# Mutating a nanobody against a putative HTH-type transcriptional regulator

The target is a putative HTH-type transcriptional regulator from Actinomycetes.

Target sequence: MRSLTAIASALGTSAQALMAAAEANVPLVEPVSVVRHDTVAVDSPGGSVRSLVRGARAMLPSEYTGAPASFHDYFQHDGEEFVYVVSGRIEVDVDGVLHTVAAGESVYYAGGVRHRWRGLDGEQVRLVVVQQNA

Starting nanobody, numbered sequentially along the chain: QVQLQESGGGLVQPGGSLRLSCAASGRTFNVKATSWFRQAPGKEREFVAVAVRKDGKTFYADSVQGRFTVSRDDAKNTVYLQMNSLKPEDTAVYYCAILQSLDFLLLWRYWGQGTQVTVSS

Predicted complex (target, then binder):
């Protein structure tokens, strides 16, 4: 039976996003790329997220549009993470310590540190998140 | 750092079999799936098979259904692709990849360098 759509559904994403991600990591990595709203946005709690690069890069920037009003379970992953707030405000929980981060401000934390955030301004929240590809 | 190493490729006659291995080293968080992709010269990379982490379910491309089987050995941190009844159309470089979540983003974040499979009479 057709498997790609079933895989995407089981993983909470689209078949298009899975294929786009696979195509981006071929052995040729261009030194320069420009993303012009042509990477696939994936639904997230309270909004959406899309990659701002193509391929396997040392930095993995993404754009989040919207944010959930309540905290989710903690994220934890290798690699440093940097969050810049483009608009709105968020509350970031970094291993139990809360920080309010507003437009024009940023927060950084080392790899492996538990983190989660919630939006204080719903759909008006926009973030650029840069993750080290550790 | 996570590194994936494929092995087991080679030259085989039509109707033959090969078993590919994908060994992962390094520490990972939030692995959602491990999959096999392949790319023939001049063609786009295509999905072959996937093993979903949570429930162990496997899925296959229509072109390989019934001939290929993906399996996992968690103790060795290794995923296998058993390829039976090989056809010339299966000739490609085979890649394994790990699907991981980074915050809310799902990415095929780690890829191996590939192993060549050639099916030729």
């Amino acid at each position: 039976m057709r498997s790609l759509t079933a895989i995407a559904s089981a993983l909470g994403t689209s078949a298009q996003a899975l294929m786009a991600a696979a195509e981006a990591n071929v052995p040729l990595v261009e030194p320069v790329s420009v993303v012009r709203h042509d990477t696939v946005a994936v639904d997230s709690p309270g909004g959406s997220v899309r990659s701002l690069v193509r391929g396997a890069r040392a930095m993995l920037p993404s754009e989040y549009t919207g944010a959930p009003a309540s905290f989710h379970d903690y994220f934890q992953h290798d690699g440093e993470e940097f969050v810049y707030v483009v608009s709105g405000r968020i509350e970031v929980d970094v291993d139990g310590v809360l920080h309010t981060v507003a437009a024009g401000e940023s927060v950084y934390y080392a790899g492996g540190v538990r983190h989660r955030w919630r939006g204080l301004d719903g759909e008006q929240v926009r973030l650029v998140v840069v993750q080290q590809n550790a | 750092q996570v590194q994936l190493q494929e092995s087991g490729g080679g030259l085989v006659q039509p109707g033959g079999s090969l078993r590919l291995s994908c060994a992962a080293s390094g520490r990972t968080f939030n692995v959602k799936a491990t999959s096999w992709f392949r790319q023939a010269p001049g063609k786009e990379r295509e999905f072959v098979a996937v093993a979903v982490r949570k429930d162990g379910k496997t899925f296959y491309a229509d072109s390989v259904q019934g001939r290929f089987t993906v399996s996992r050995d968690d103790a060795k941190n290794t995923v296998y692709l058993q390829m039976n009844s090989l056809k010339p159309e299966d000739t490609a470089v085979y890649y394994c990849a790990i699907l991981q979540s980074l915050d809310f983003l799902l990415l095929w974040r780690y890829w191996g360098q590939g192993t060549q499979v050639t099916v030729s009479s």

All structures and binding outcomes here are predicted by computation rather than measured.

1. The first variant is F104N+R109N. In the binder's CDR3, Phe104 lies against target residues including Tyr64, His72, Phe75 and Trp117, while Arg109 hydrogen-bonds to target Gln132 and Asn133. Predicted binding is essentially unaffected, and the starting design remains the reference, the best design so far. Asn104 covers less surface but adds a hydrogen bond to target Tyr64, which may offset the loss. Asn109 only grazes the target.

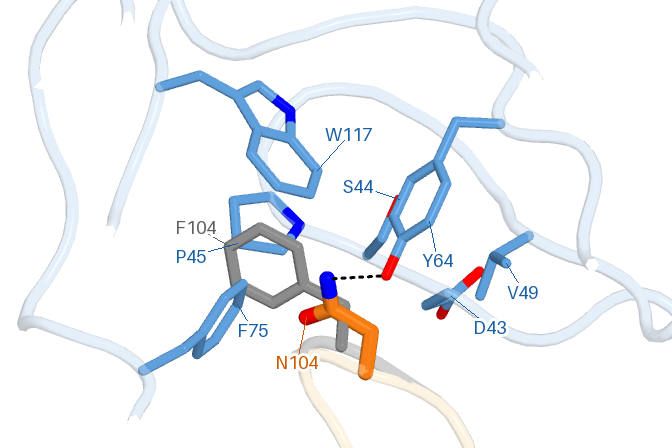
F104N near target Ser44, Tyr64 and Phe75, with the old side chain gray, the new one orange and target residues blue. Here and below, any dashes link polar atoms that lie close in one sampled model; a bond that most other predictions lack is treated as absent in the text.

2. D103Q+R109I again replaces Arg109, together with CDR3 Asp103, which hydrogen-bonds to target His77, His115 and Gln131 but sits near the like charge of Glu81. The model suggests that the pair leaves affinity far lower than before. The variant cannot be placed reliably on the target, so there are no contacts to explain the loss.

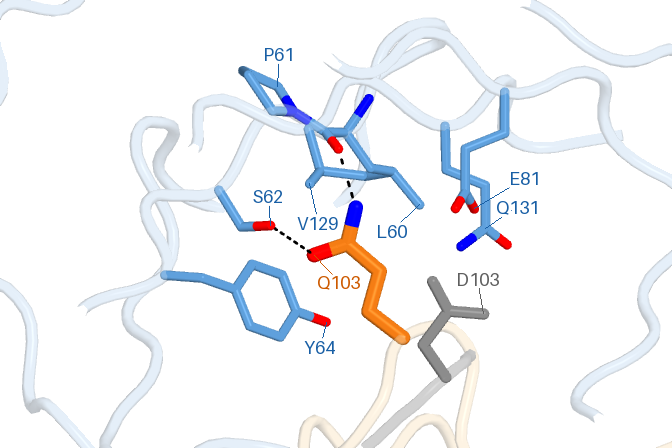
D103Q with target Tyr64, Glu81 and Gln131.

3. A33G+L102R changes CDR1 Ala33, which has no lasting contact, and CDR3 Leu102, which rests on target His77 and Gln131. The predicted bond with the target is stronger, and this variant becomes the reference. Arg102 lies against target Leu60 and hydrogen-bonds to Gln131 and the Gln132 backbone, while Gly33 brushes target Leu11. A long hydrogen-bond donor probably suits this partly polar patch, although neither mutation is tested alone.

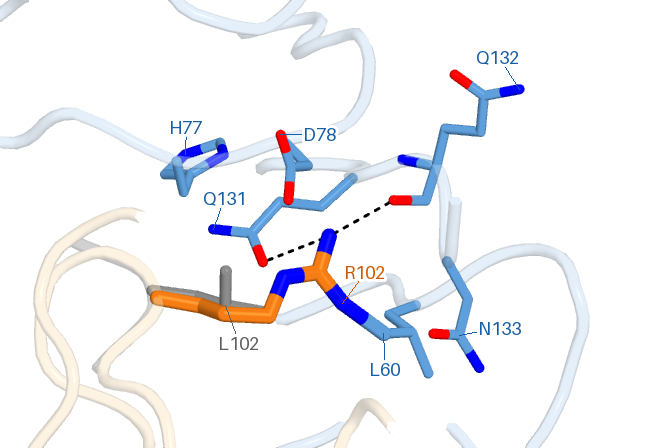
L102R with target Leu60, Gln131 and Gln132.

4. Here R102Q+D103N is examined, replacing two charged residues that both hydrogen-bond to target Gln131. Predicted binding is diminished. Gln102 keeps that bond but loses target Leu60 and Gln132. Asn103 bonds to target Glu81 and His115, giving up the bonds to His77 and Gln131. These losses may outweigh any relief of charge repulsion.

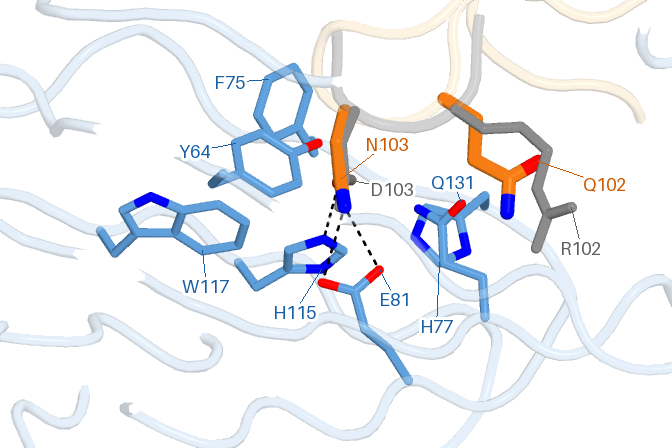
R102Q+D103N with target His77, Glu81, His115 and Gln131.

5. V52P+F104Y+R109Y alters CDR2 Val52, which touches target Ala10 and Leu11; Phe104, among the target's aromatic rings; and Arg109, now bonded to the backbone of target Asp78 and Ala134. The model suggests higher affinity than before, and all three mutations are carried forward. The binder shifts position. Tyr104 hydrogen-bonds to target Ser44 and reaches Pro68, Tyr109 meets target Ala21 and Asn25, and Pro52 makes little contact. Binder Arg27 also gains a salt bridge to target Asp78, so the benefit may come from the new seating as a whole.

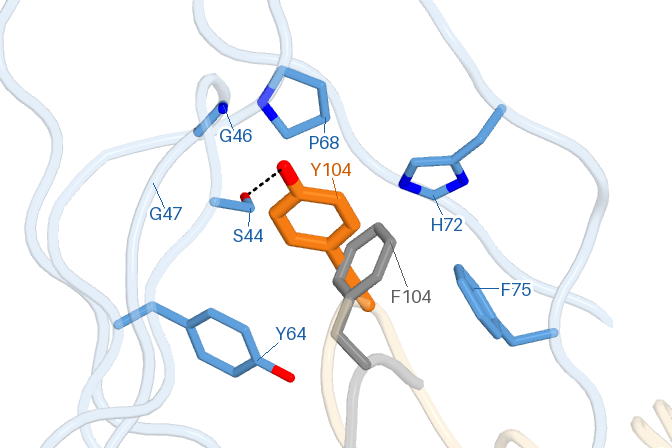
F104Y with target Ser44, Tyr64, Pro68 and His72.

6. D103K+Y104F reverses the charge beside target Glu81 and removes the hydroxyl from Tyr104, the partner of target Ser44. The modelled bond with the target is far weaker than in the reference. No dependable structure of the complex emerges, leaving the cause unresolved, but a charge complementary to Glu81 evidently does not guarantee a gain.

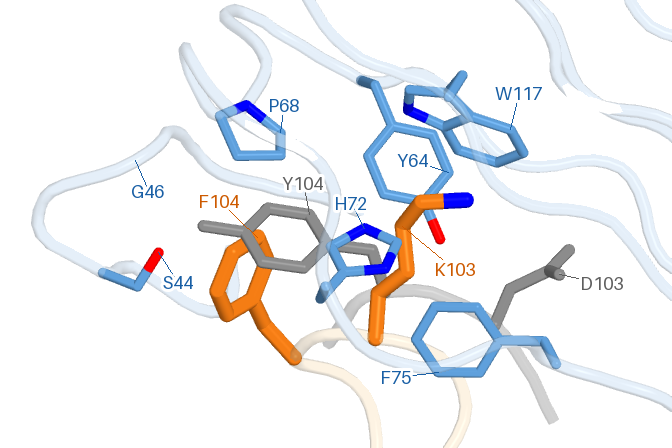
D103K+Y104F laid onto the reference pose, with target Ser44, Tyr64, Phe75 and Trp117.

7. L99I+Y109I concerns CDR3 residues facing the target's helices: Leu99 touches target Leu11 and Leu18, and Tyr109 touches target Ala21. Predicted binding is enhanced, making this the reference. Ile99 retains target Leu11, while Ile109 contacts target Ala21 and Ala22 and keeps its backbone bond to Asn25. Binder Phe37 and Val50 gain contact with target Ile7. Compact, branched side chains may let the helices settle more closely against the nanobody.

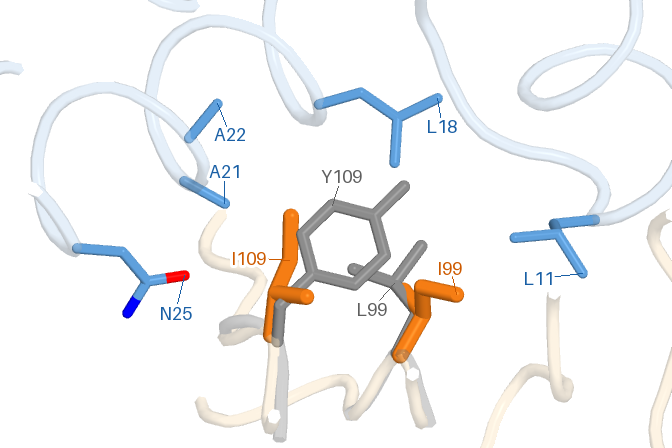
L99I+Y109I with target Leu11, Leu18, Ala21 and Ala22.

8. R102L+W108F replaces Arg102, now against target His77 and Gln131, and CDR3 Trp108, which spans target Ala24, Asn25 and Leu60. The model puts affinity far lower than before. Leu102 retains only target His77, Phe108 scarcely reaches the surface, and binder Tyr104 loses its hydrogen bonds to target Ser44 and Tyr64. The smaller side chains probably leave the loop less well supported.

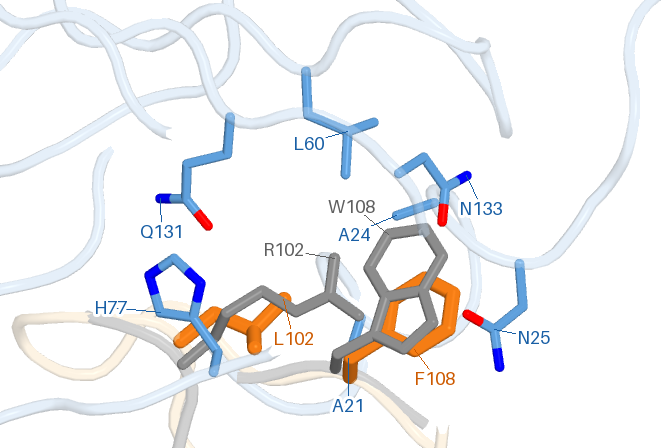
R102L+W108F with target Asn25, Leu60, His77 and Gln131.

9. K32L+D103Q changes CDR1 Lys32, which rests on target Leu11, and Asp103, bonded to target His115 and Gln131. In this variant the predicted bond with the target is far weaker. Leu32 adds target Thr13, and Gln103 lies against target Phe75 and Trp117 while bonding to Glu81 and His115. These reasonable contacts do not explain the drop, although those lost by binder Asn30, Phe37 and Arg102 may contribute.

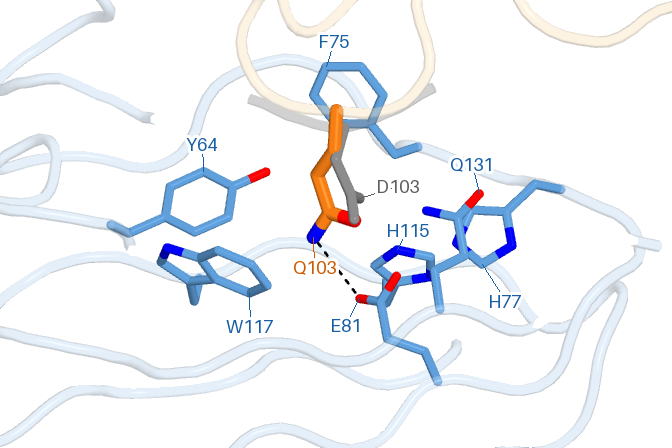
D103Q with target Phe75, Glu81, His115 and Trp117.

10. Here K32L+S101Q+D103Q is examined, repeating the previous pair and also replacing CDR3 Ser101, which skims target Phe75. Predicted binding is enhanced, and all three enter the reference. Gln101 now rests on that ring, while Leu32 and Gln103 make the same contacts as in variant 9 without the losses elsewhere. Only S101Q separates the two variants, so it accounts for the reversal in this background. Its longer side chain may steady the loop, letting neutral Gln103 pair usefully with target Glu81.

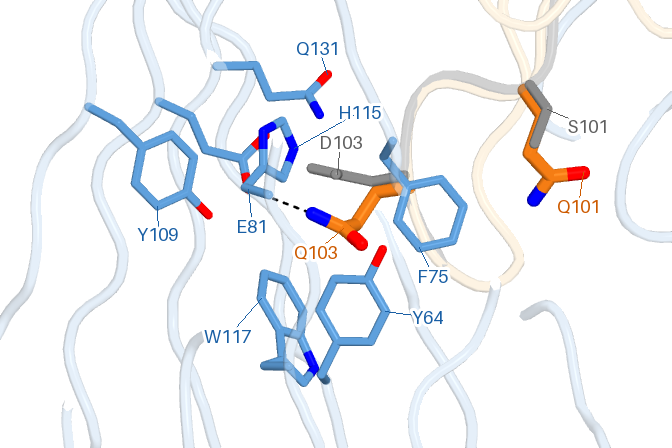
S101Q+D103Q with target Phe75, Glu81 and His115.

11. P52V+Q103D+Y104G restores two starting residues and removes a ring. Pro52 has only glancing contacts, Gln103 bonds to target Glu81 and His115, and Tyr104 nestles among target Tyr64, Pro68, His72, Phe75 and Trp117. The model suggests far lower affinity than before. Val52 reaches target Ala10, but Gly104 hardly engages the pocket and Asp103 again faces target Glu81. Lost aromatic packing and renewed repulsion are both plausible causes.

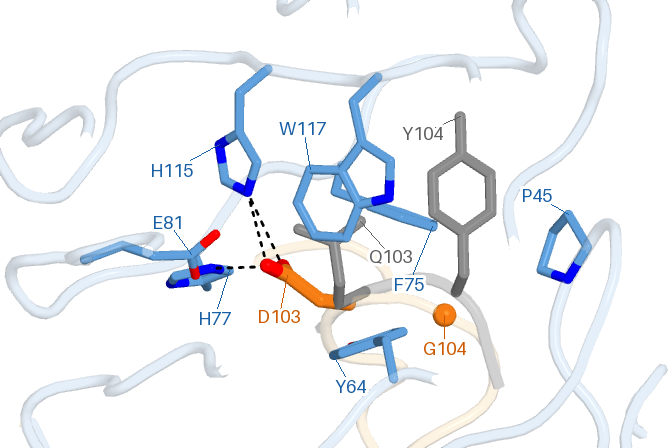
Q103D+Y104G with target Tyr64, Phe75, Glu81 and Trp117.

12. F59V+Y110F changes CDR2 Phe59, which lies on target Ala6, and CDR3 Tyr110, which brushes target Ala134. The computed bond with the target is stronger, and the variant becomes the reference. Neither new residue makes substantial contact, so local interactions do not explain the gain. It may be indirect, since binder Arg102 regains target Leu60 and its hydrogen bond to Gln131, and binder Phe29 regains target Asp78.

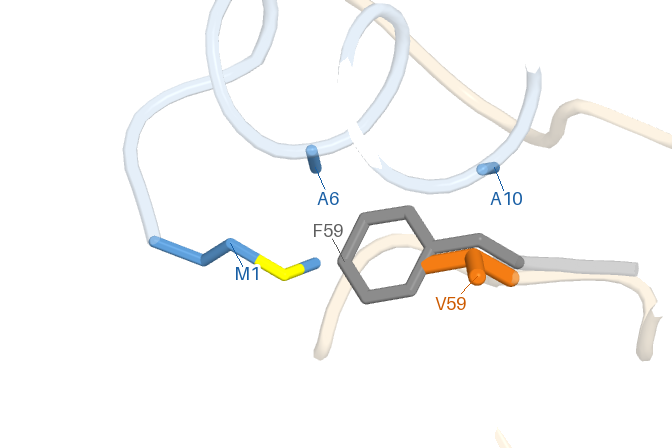
F59V with target Met1, Ala6 and Ala10.

13. V50I+Y104F+L105I makes three conservative changes. CDR2 Val50 touches target Ile7 and Leu11, Tyr104 now hydrogen-bonds to the backbone of target Trp117, and CDR3 Leu105 covers target Val42, Ser44, Ser48 and Val49. Predicted binding is greatly diminished. Ile50 keeps the same partners, but Phe104 loses the bonds to target Trp117 and Tyr64, and Ile105 loses both serines. The hydroxyl and leucine's shape may each help seat the loop, though their effects are not separated.

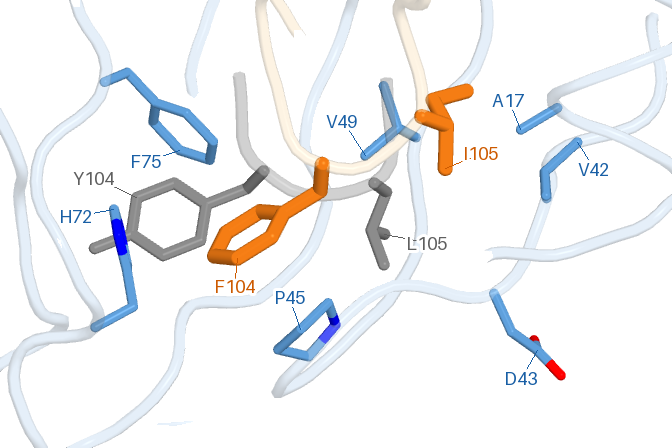
Y104F+L105I with target Val42, Val49, His72 and Phe75.

14. P52V+Y104P+W108F replaces Pro52, at the edge of target Ala10 and Leu11; Tyr104, in the aromatic pocket; and Trp108, now against target Leu60 and Asn133. The model leaves affinity far below that of the reference. Val52 touches target Ala10, Pro104 keeps only target Phe75, and Phe108 makes faint contacts. Proline lacks both an aromatic ring and a backbone NH, which probably compounds the loss of the large indole at 108.

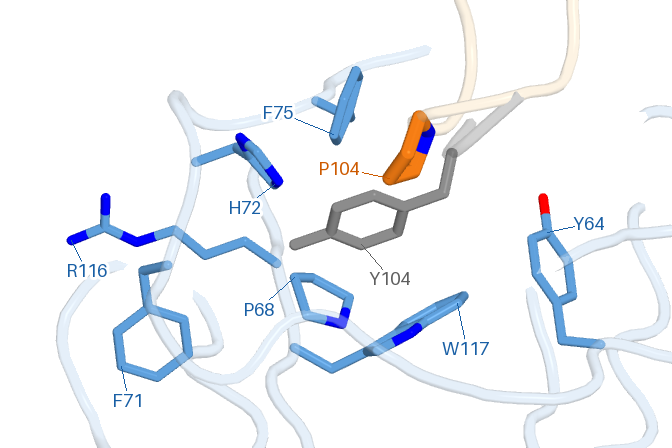
Y104P with target Tyr64, His72, Phe75 and Trp117.

15. P52I+I109L changes the lightly engaged Pro52 and also Ile109, which meets target Ala21 and Asn25. The predicted bond with the target is far weaker than in the reference. Locally the contacts look sound, with Ile52 on target Ala10 and Leu11 and Leu109 adding target Ala22. However, framework Phe37 and Phe47 lose target Ile7 and Ser3, respectively, suggesting that the helix sits less well against the binder.

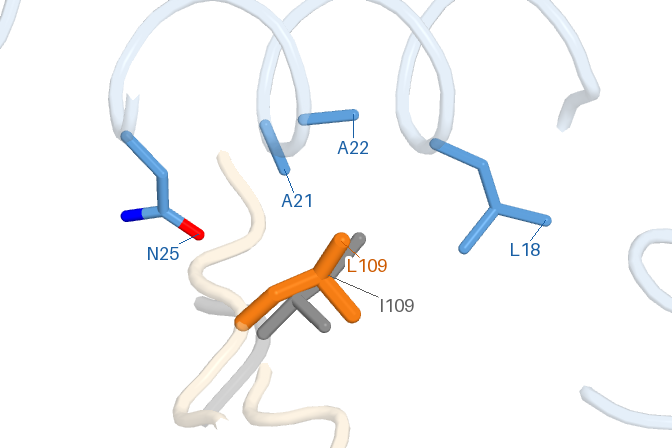
I109L with target Leu18, Ala21, Ala22 and Asn25.

16. Here R27M+A51G+W108Y is examined. CDR1 Arg27 forms a salt bridge with target Asp78, CDR2 Ala51 grazes target Leu11, and Trp108 lies on target Leu60 and Asn133. Predicted binding is greatly diminished. Met27 touches target His77 but cannot pair charges, Gly51 has no stable contact, and Tyr108 only skims the surface. Losing the salt bridge and the indole packing probably contributes.

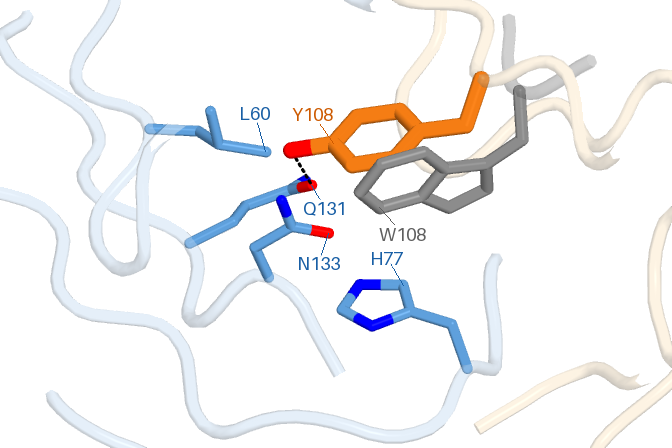
W108Y with target Leu60, His77, Gln131 and Asn133.

The best design overall is variant 12, which carries K32L+A33G+V52P+F59V+L99I+S101Q+L102R+D103Q+F104Y+R109I+Y110F. It is predicted to bind far better than the starting nanobody, and its interface is modelled with confidence.

Final sequence: QVQLQESGGGLVQPGGSLRLSCAASGRTFNVLGTSWFRQAPGKEREFVAVAPRKDGKTVYADSVQGRFTVSRDDAKNTVYLQMNSLKPEDTAVYYCAIIQQRQYLLLWIFWGQGTQVTVSS

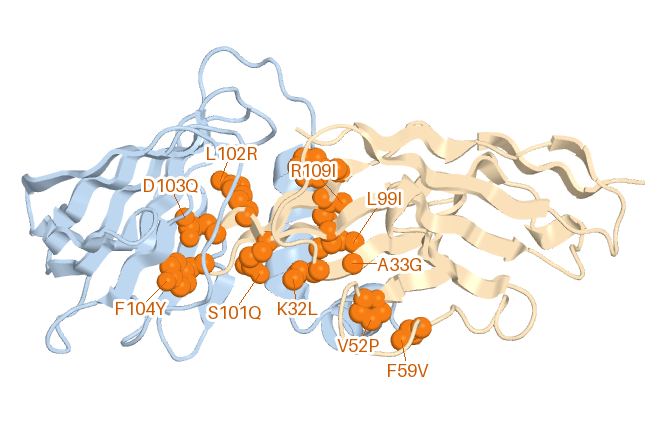
The final complex, with the target pale blue, the binder pale orange and side chains that differ from the start as orange spheres.

The predictions favor an interface carried mainly by CDR3. Tyrosine at 104 fills the pocket around target Tyr64, Phe75 and Trp117 while making hydrogen bonds. Glutamine at 103 pairs with target Glu81 and His115, but is favored only alongside glutamine at 101. Arginine at 102 and tryptophan at 108 have the reach to meet target Leu60, and leucine at 105 covers the target strands at Val42 and Val49.

Against the target's helices, the predictions favor nonpolar side chains: isoleucine at 99 and 109, supported by binder Leu32, Phe37, Phe47 and Val50. Proline at 52 and a positive charge at 27, opposite target Asp78, also appear worth keeping.

The models disfavor variants with a smaller ring at 108, a shorter side chain at 102, lysine at 103, or a replacement for binder Tyr104 or Pro52 once these are in place. Because the mutations come in groups, these preferences describe combinations, and each may depend on its neighbors.